# Sequence changes in a nanobody directed at an acidic, proline-edged site on CutA

The target was the divalent-cation tolerance protein CutA from Actinomycetes, of which the sequence below may be a single domain. The chosen site poses a mixed chemical problem. Several acidic side chains lie close to prolines, a tryptophan, a phenylalanine and exposed strand backbone, so a binder must cover greasy surface while also answering negative charge and unpaired polar groups. The binder was a nanobody, numbered sequentially along the chain shown. All structures and binding effects described here were computed, not measured, and would need testing by experiment.

Target sequence: MTDSQPLLVFTATPDREAGMVLLKSAVASHLAASGQVVGPAGNVFWHLGELGTGEEWQVSLRTTSERYAELETHLLERHPWDNPEIMYVVVGGGSQACLEWLKRETRTSP

Starting nanobody sequence: QVQLVESGGGSVQAGGSLRLSCAASGTTSSIKIMGWFRQAPGKEREGVAALDIVYGYTYYADSVKGRFTVSLDNAKNTVYLQMNSLKPEDTALYYCAAGLLLTRYSLFPEEYDYWGQGTQVTVSA

In the starting model, the nanobody's CDR2 tyrosines Tyr55, Tyr57 and Tyr59 lay over the target's Pro14 and Pro80 region. Its CDR3 ran from the target's Trp81 and Asp82 across to Phe45, His47 and Glu50. This nanobody served as the first template.

## 1. Y59F, L102F, R104E and Y105F

This variant combined one CDR2 change with three in CDR3. In the template, Tyr59 packed on target Pro14 and hydrogen-bonded to Trp81. Leu102 packed on Trp81 and shared backbone hydrogen bonds with Asp82. Arg104 formed salt bridges with Glu56 and Glu85, and Tyr105 packed on Phe45 and His47.

Predicted affinity decreased greatly, and the template was kept. The model settled on no reliable binding pose, so new contacts could not be read. R104E put an acid where a base had faced two acids, and repulsion probably contributed, but the four effects cannot be separated.

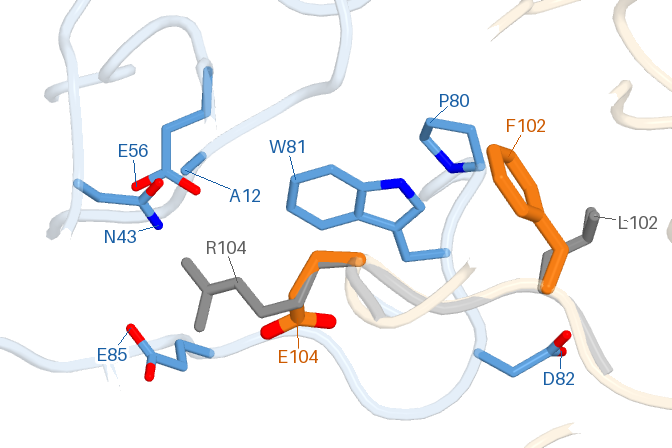
L102F and R104E, with the old side chains in gray, the new ones in orange and target residues including Trp81, Asp82, Glu56 and Glu85 in blue. Here and below, any dashes link polar atoms that lie close in one sampled model; the discussion ignores those that don't recur across predictions.

## 2. Y55L and L102R

Here Tyr55 in CDR2, which packed on target Pro80, became leucine. In CDR3, Leu102, set against Trp81 and Asp82, became arginine.

The pair was predicted to impair binding severely, so neither change was carried forward. Again no dependable pose emerged. Losing the aromatic ring over Pro80 may have mattered, but the share of each change is unknown.

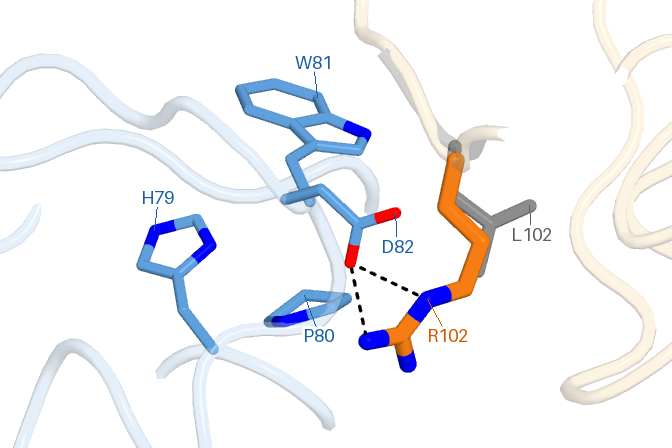
L102R, with target residues His79, Pro80, Trp81 and Asp82.

## 3. S29D, I53T, Y57R and F108Y

Ser29 in CDR1 and Ile53 in CDR2 had no steady contact with the target. Tyr57 in CDR2 packed on Pro14, Asp15, Ala18 and Pro80, while Phe108 in CDR3 packed on Phe45 and His47. All four were changed together.

Predicted affinity decreased, and the template stayed as it was. The pose was too uncertain to show what replaced the old contacts. Arginine could in principle have paired with Asp15, but it lacks the aromatic ring that tyrosine offered the two prolines, a possible reason for the loss.

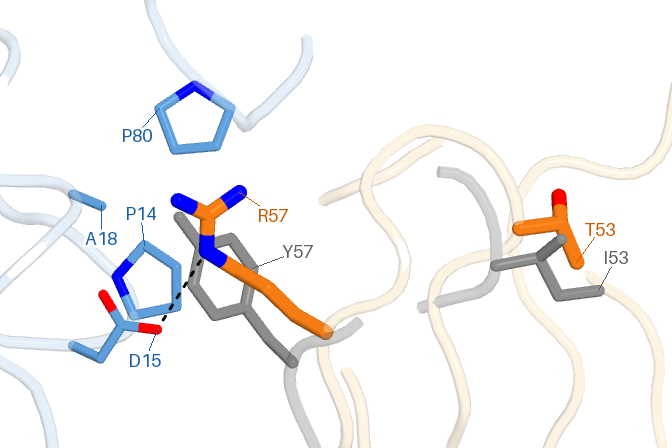
Y57R and I53T, with target residues Pro14, Asp15, Ala18 and Pro80.

## 4. T103N, S106A, P109H and E110S

Four CDR3 residues changed in this variant. Thr103 only grazed target Trp81, and Ser106 and Pro109 made no steady contact. Glu110 packed on Leu48 but sat near Glu50, an acid facing an acid.

The combination was predicted to improve binding by a large margin, and all four changes entered the new template. His109 now packed on Glu50 and hydrogen-bonded to it through its backbone. Ser110 kept the Leu48 contact and formed hydrogen bonds to Glu50 through both side chain and backbone. Relief of the charge repulsion probably helped, although no single change was isolated.

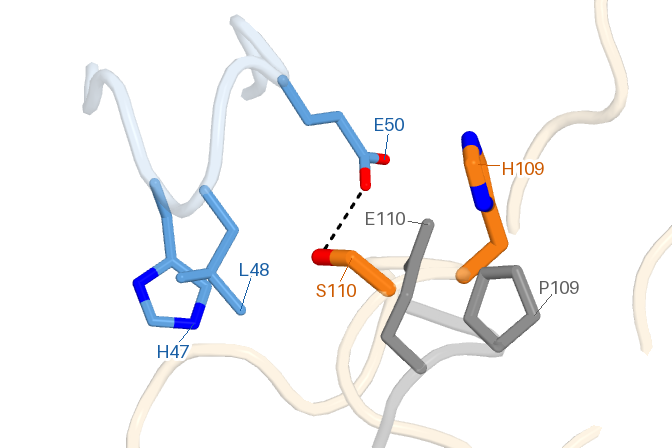
E110S and P109H, with target residues His47, Leu48 and Glu50.

## 5. F108Y and S110E

In the new template, Phe108 packed on target Phe45, His47, Glu50 and Gly52. This variant made it tyrosine and returned position 110, where serine hydrogen-bonded to Glu50, to glutamate.

Predicted affinity decreased, and both changes were dropped. Tyr108 gained a hydrogen bond to the backbone of Thr53, but Glu110 kept only its packing on Leu48, and His109 lost its contacts with Glu50. Renewed repulsion between Glu110 and Glu50 is a likely contributor, though the tyrosine may have shared in the loss.

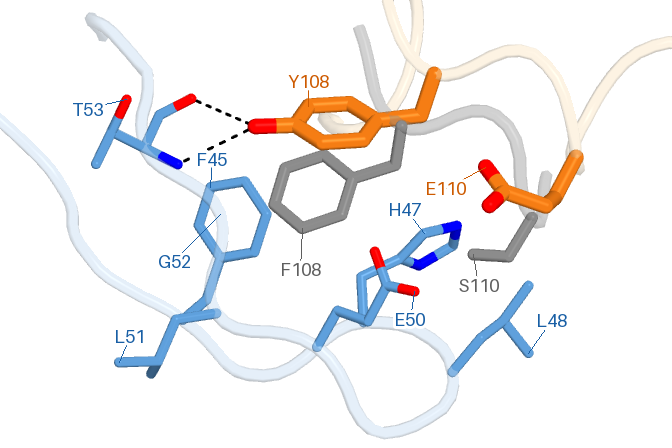
F108Y and S110E, with target residues including Phe45, His47, Glu50 and Thr53.

## 6. F108A

This single change cut the Phe108 side chain, which lay across Phe45, His47, Glu50 and Gly52, back to a methyl group.

Binding was predicted to be essentially unchanged, and the template retained its phenylalanine. Ala108 made only slight contact with the target, and Arg104 and Glu111 lost packing on Phe45 and His47 respectively. Ser110, however, gained a hydrogen bond to the backbone of His47. The large ring therefore seems to have contributed little overall.

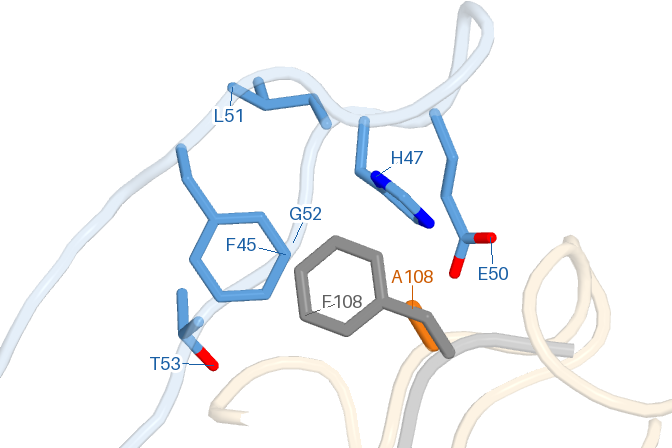
F108A, with target residues including Phe45, His47, Glu50 and Gly52.

## 7. D52N, Y55H, L102M and F108V

Asp52 in CDR2 had no steady target contact. Tyr55 packed on Pro80, Leu102 engaged Trp81 and the Asp82 backbone, and Phe108 covered the Phe45 to Gly52 region. Each was replaced in this variant.

It was predicted to impair binding severely, leaving the template in place. With no trustworthy pose, the contacts offer no explanation. Since alanine was tolerated at position 108, loss of the phenylalanine ring alone seems an unlikely cause.

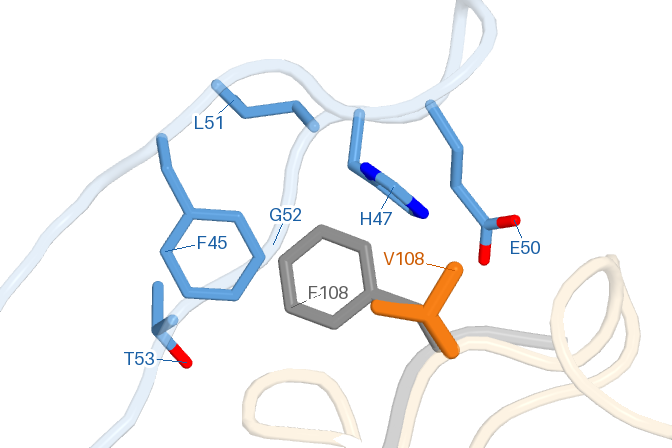
F108V, with target residues including Phe45, His47, Glu50 and Gly52.

## 8. L102Y and L107F

Both changes put an aromatic ring in place of a CDR3 leucine. Leu102 packed on Trp81 and joined Asp82 through backbone hydrogen bonds, whereas Leu107 made only a glancing contact with Glu50.

Predicted affinity fell sharply, and both leucines were retained. No clear pose was recovered. The added bulk may have been hard to place, but the model does not show which ring was responsible.

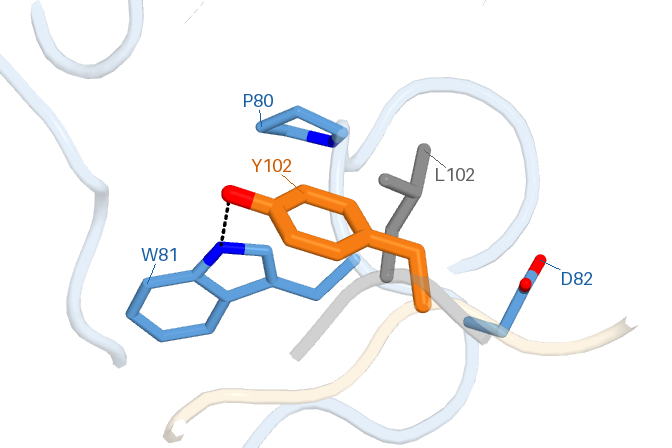
L102Y, with target residues Pro80, Trp81 and Asp82.

## 9. L102H

Here position 102 was changed alone, with histidine replacing the leucine that packed on Trp81 and hydrogen-bonded with Asp82 through its backbone.

The change was predicted to impair binding, and Leu102 stayed in the template. His102 kept those contacts and even added packing on Asp82. Elsewhere, Lys32 lost its salt bridge with Asp82, and Arg104 no longer packed on Phe45. These shifts do not fully account for the result; a more polar side chain may simply suit Trp81 less well than leucine.

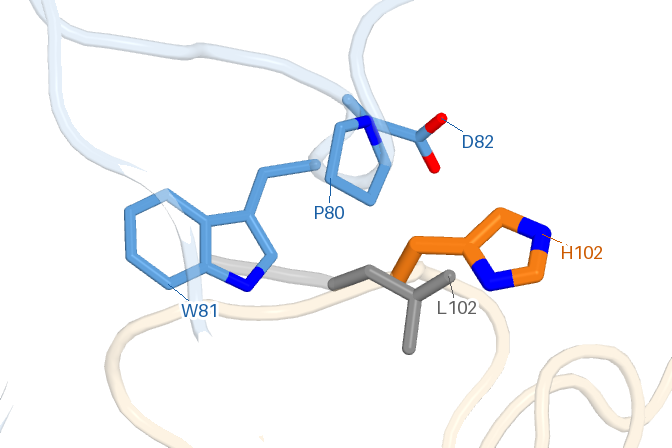
L102H, with target residues Pro80, Trp81 and Asp82.

## 10. H109P

This variant restored the original proline at position 109, where His109 packed on Glu50 and hydrogen-bonded to it through its backbone.

Predicted affinity decreased, so histidine was kept. Pro109 had no steady contact with the target, and neighboring Ser110 lost its packing on Leu48 and its hydrogen bonds to Glu50. Proline's rigid ring probably disfavored the loop shape that supported these contacts.

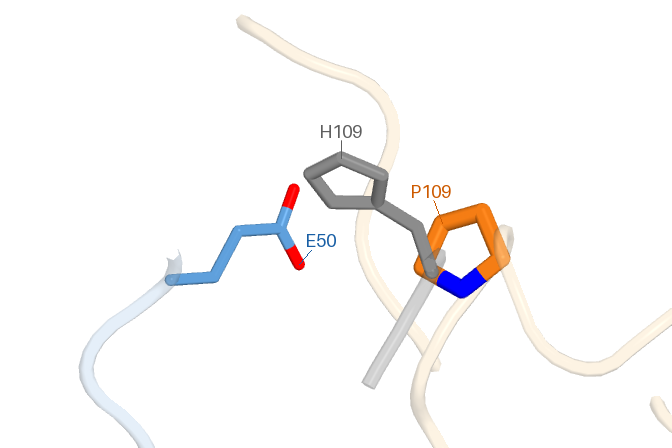
H109P, with target residue Glu50.

## 11. Y59W and R104N

Tyr59 packed on Pro14 and hydrogen-bonded to Trp81. Arg104 packed on Phe45, Trp81 and Glu85, with salt bridges to Glu56 and Glu85. Tryptophan and asparagine took their places.

The pair was predicted to impair binding severely, and neither change was adopted. The pose was unresolved. Asparagine carries no positive charge to answer the two glutamates, which probably counted against it, although Y59W may also have contributed.

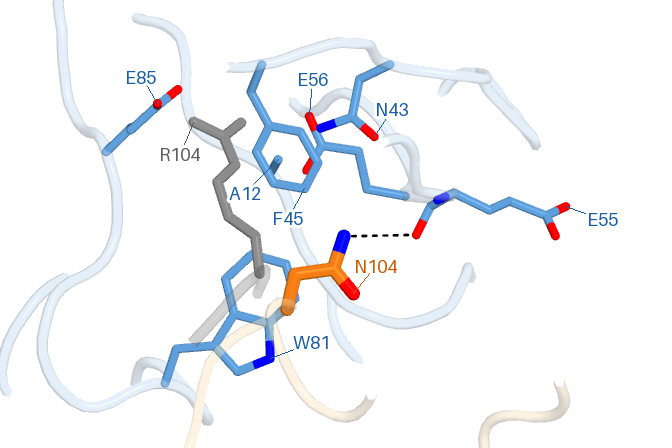
R104N, with target residues including Phe45, Glu56, Trp81 and Glu85.

## 12. Y57N

Tyr57, which packed on Pro14, Asp15, Ala18 and Pro80 from CDR2, was replaced by the smaller, polar asparagine.

Predicted affinity decreased greatly from this one change, and the tyrosine stayed. Asn57 kept only the Pro14 contact, while His109 lost its hold on Glu50. The likely reason is the loss of a broad aromatic surface over the prolines.

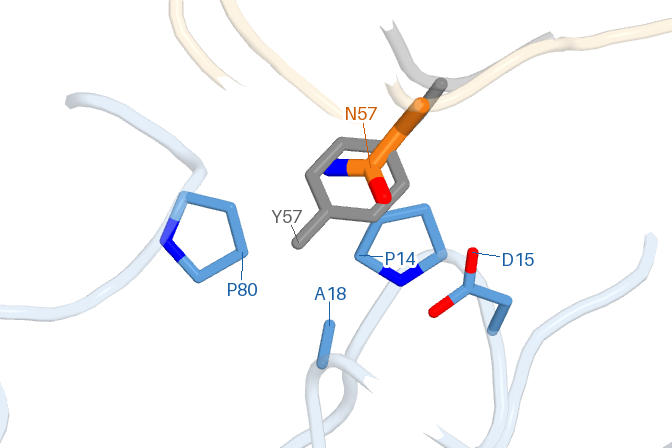
Y57N, with target residues Pro14, Asp15, Ala18 and Pro80.

## 13. N103L, R104Y, F108Y and S110D

Four CDR3 positions changed together. Asn103 only skimmed Trp81, Arg104 held its salt bridges with Glu56 and Glu85, Phe108 packed around Phe45 and His47, and Ser110 hydrogen-bonded to Glu50.

Binding was predicted to be much weaker, and the template did not change. No reliable pose was available. Loss of positive charge at 104 and a new acid near Glu50 are both plausible causes that this variant cannot separate.

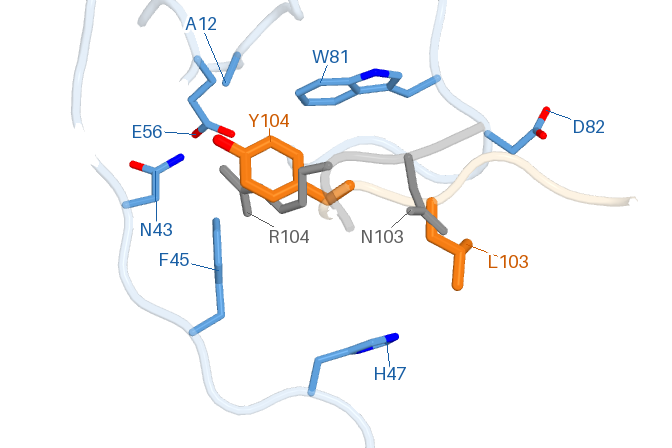
R104Y and N103L, laid onto the earlier design's pose, with target residues including Phe45, Glu56, Trp81 and Asp82.

## 14. E111N

Glu111, near the end of CDR3, hydrogen-bonded to and packed on target His47. Asparagine replaced it, removing the negative charge.

This change was predicted to improve binding, and Asn111 joined the template. It touched His47 only lightly, but Ser110 gained side-chain hydrogen bonds to both the side chain and the backbone of His47. Removing an acid from a binder that faces an acidic surface may also have helped.

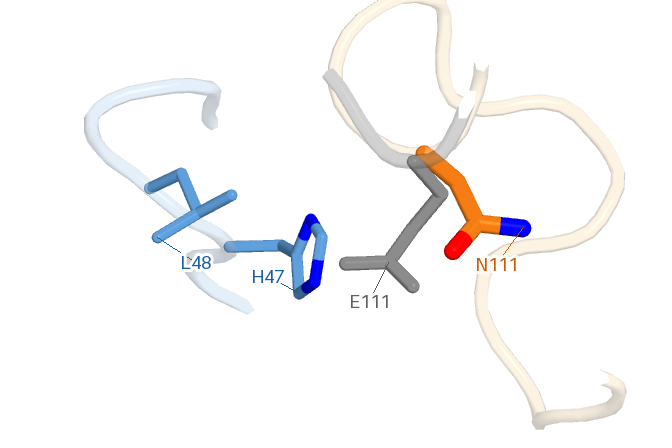
E111N, with target residues His47 and Leu48.

## 15. N103Y and N111H

Asn103 lightly touched Trp81 and Asp82, and Asn111 lightly touched His47. They became tyrosine and histidine.

Predicted affinity decreased greatly, and both asparagines remained. His111 did hydrogen-bond to and pack on His47, and Tyr105 gained contacts with Gly52 and Thr53. Meanwhile Tyr57 lost its packing on Ala18 and Pro80, and Tyr59 its packing on Pro14. The bulk of Tyr103 may have disturbed the CDR2 contacts, but the two changes were not separated.

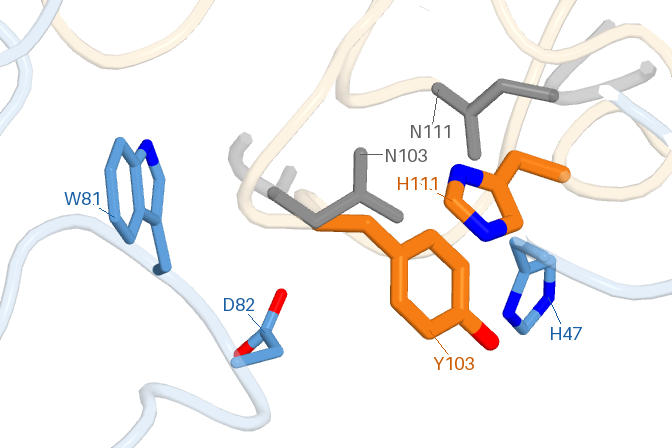
N111H and N103Y, with target residues His47, Trp81 and Asp82.

## 16. N103S

Position 103 was next changed alone, from asparagine, with its light contacts to Trp81 and Asp82, to the smaller serine.

Predicted affinity was about the same, and asparagine was retained. Ser103 still brushed Trp81 but not Asp82. Such slight contacts probably carried little of the binding.

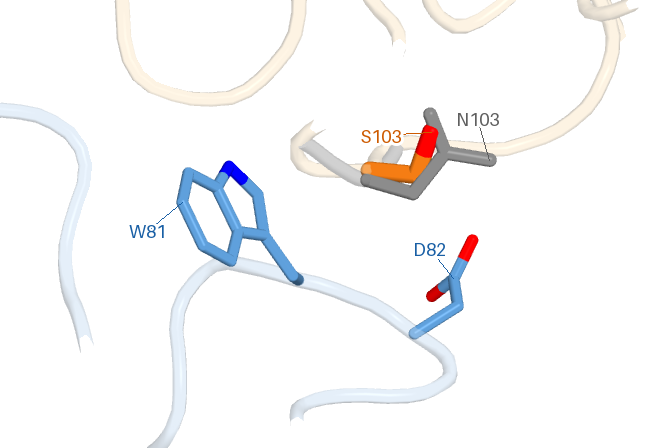
N103S, with target residues Trp81 and Asp82.

## 17. Y59W and S110K

Tyr59 again became tryptophan, putting its Pro14 packing and Trp81 hydrogen bond at stake. Ser110, which hydrogen-bonded to His47 and Glu50 and packed on Leu48, became lysine.

The variant was predicted to impair binding severely, and the template was unchanged. Lys110 formed a salt bridge with Glu50, yet His109 lost its backbone hydrogen bond there. Trp59 kept Pro14 but not the hydrogen bond to Trp81. Opposite charge at 110 evidently did not compensate for the other losses, whichever change caused them.

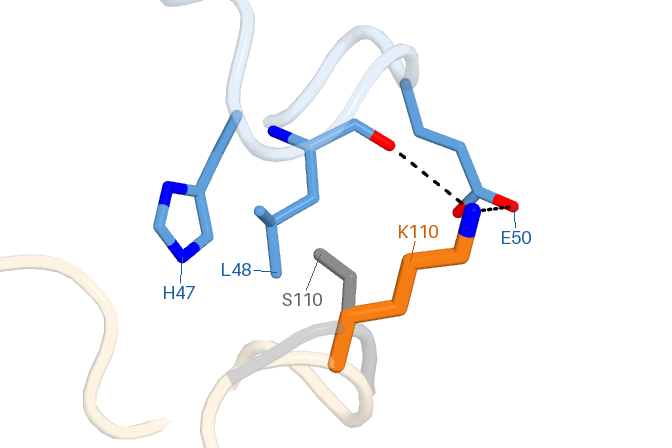
S110K, with target residues His47, Leu48 and Glu50.

## 18. F108Y

This change added only a hydroxyl group to Phe108, which packed on Phe45, His47, Glu50 and Gly52.

Predicted affinity decreased greatly, and phenylalanine was kept. Tyr108 hydrogen-bonded to the backbone of Thr53, but His109 lost its contacts with Glu50, and Ser110 its hydrogen bond to the His47 backbone. The new polar contact probably came at the expense of better ones nearby.

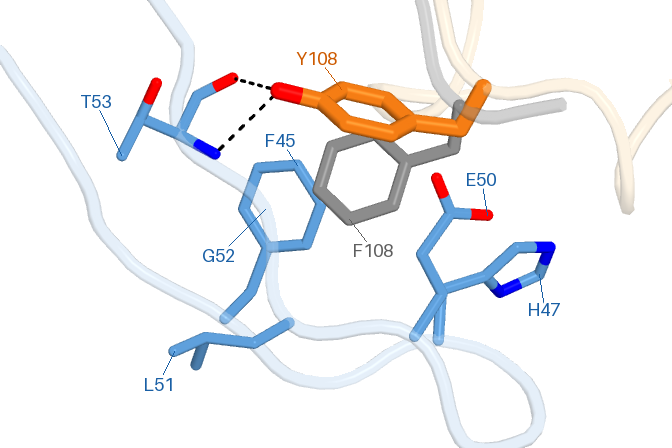
F108Y, with target residues including Phe45, His47, Glu50 and Thr53.

## 19. L101R and F108N

Leu101 in CDR3 lightly touched Asp82, and Phe108 packed on Phe45, His47, Glu50 and Gly52. The variant made them arginine and asparagine.

Together they were predicted to improve binding, and both entered the template. Arg101 still made only slight contact with Asp82, while Lys32 lost its salt bridge there. Asn108 packed on Glu50 alone. A polar side chain may suit that acidic neighbor, but the gain cannot be assigned to either change.

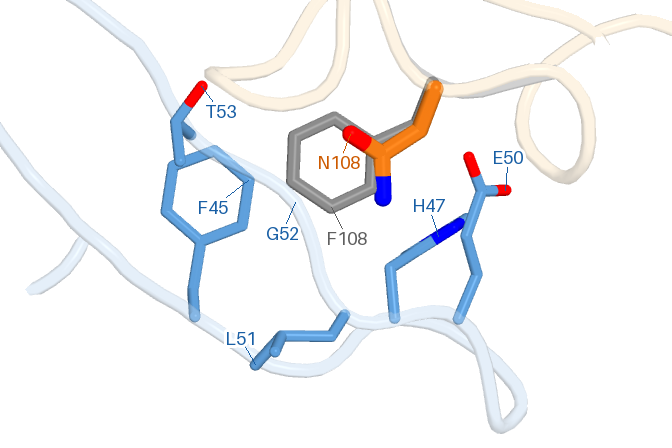
F108N, with target residues including Phe45, His47, Glu50 and Gly52.

## The overall best design

The last template was the overall best, with a predicted affinity far above that of the starting nanobody. It carried L101R, T103N, S106A, F108N, P109H, E110S and E111N, all in CDR3.

Final nanobody sequence: QVQLVESGGGSVQAGGSLRLSCAASGTTSSIKIMGWFRQAPGKEREGVAALDIVYGYTYYADSVKGRFTVSLDNAKNTVYLQMNSLKPEDTALYYCAAGLRLNRYALNHSNYDYWGQGTQVTVSA

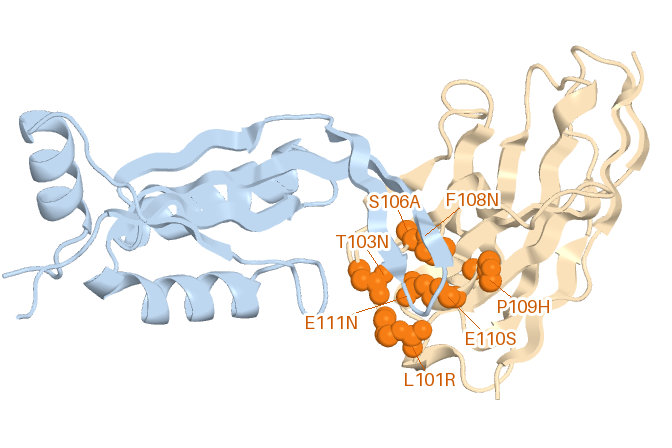
The whole final complex, with the target in pale blue, the binder in pale orange and the side chains that differ from the start as orange spheres.

## What this target wants from a binder

The predictions favor an aromatic CDR2 face over the target's Pro14 and Pro80. Tyr57 has the clearest support, since asparagine alone was costly there. Tyr55 and Tyr59 are also best kept, although their replacements were tested only alongside other changes.

In CDR3, the predictions favor leucine at 102 against Trp81; histidine alone was worse, and phenylalanine, tyrosine, methionine and arginine appeared only in losing combinations. Arginine at 104 suits Glu56 and Glu85, and every variant lacking it fared much worse, though never in isolation. Position 103 tolerates asparagine or serine.

Near Glu50 and His47, a small, neutral serine at 110 is favored over an acid, and the one lysine variant did not rescue binding. Histidine at 109 is preferred to proline, and asparagine at 111 to glutamate. Position 108 does not need a large ring: alanine was neutral and asparagine was part of a gain, whereas tyrosine is best avoided.

In short, the predictions favor keeping the tyrosines over the prolines and the arginine between the glutamates, while avoiding added acids near Glu50. They also caution that a new hydrogen bond or salt bridge is no gain if neighboring contacts are lost.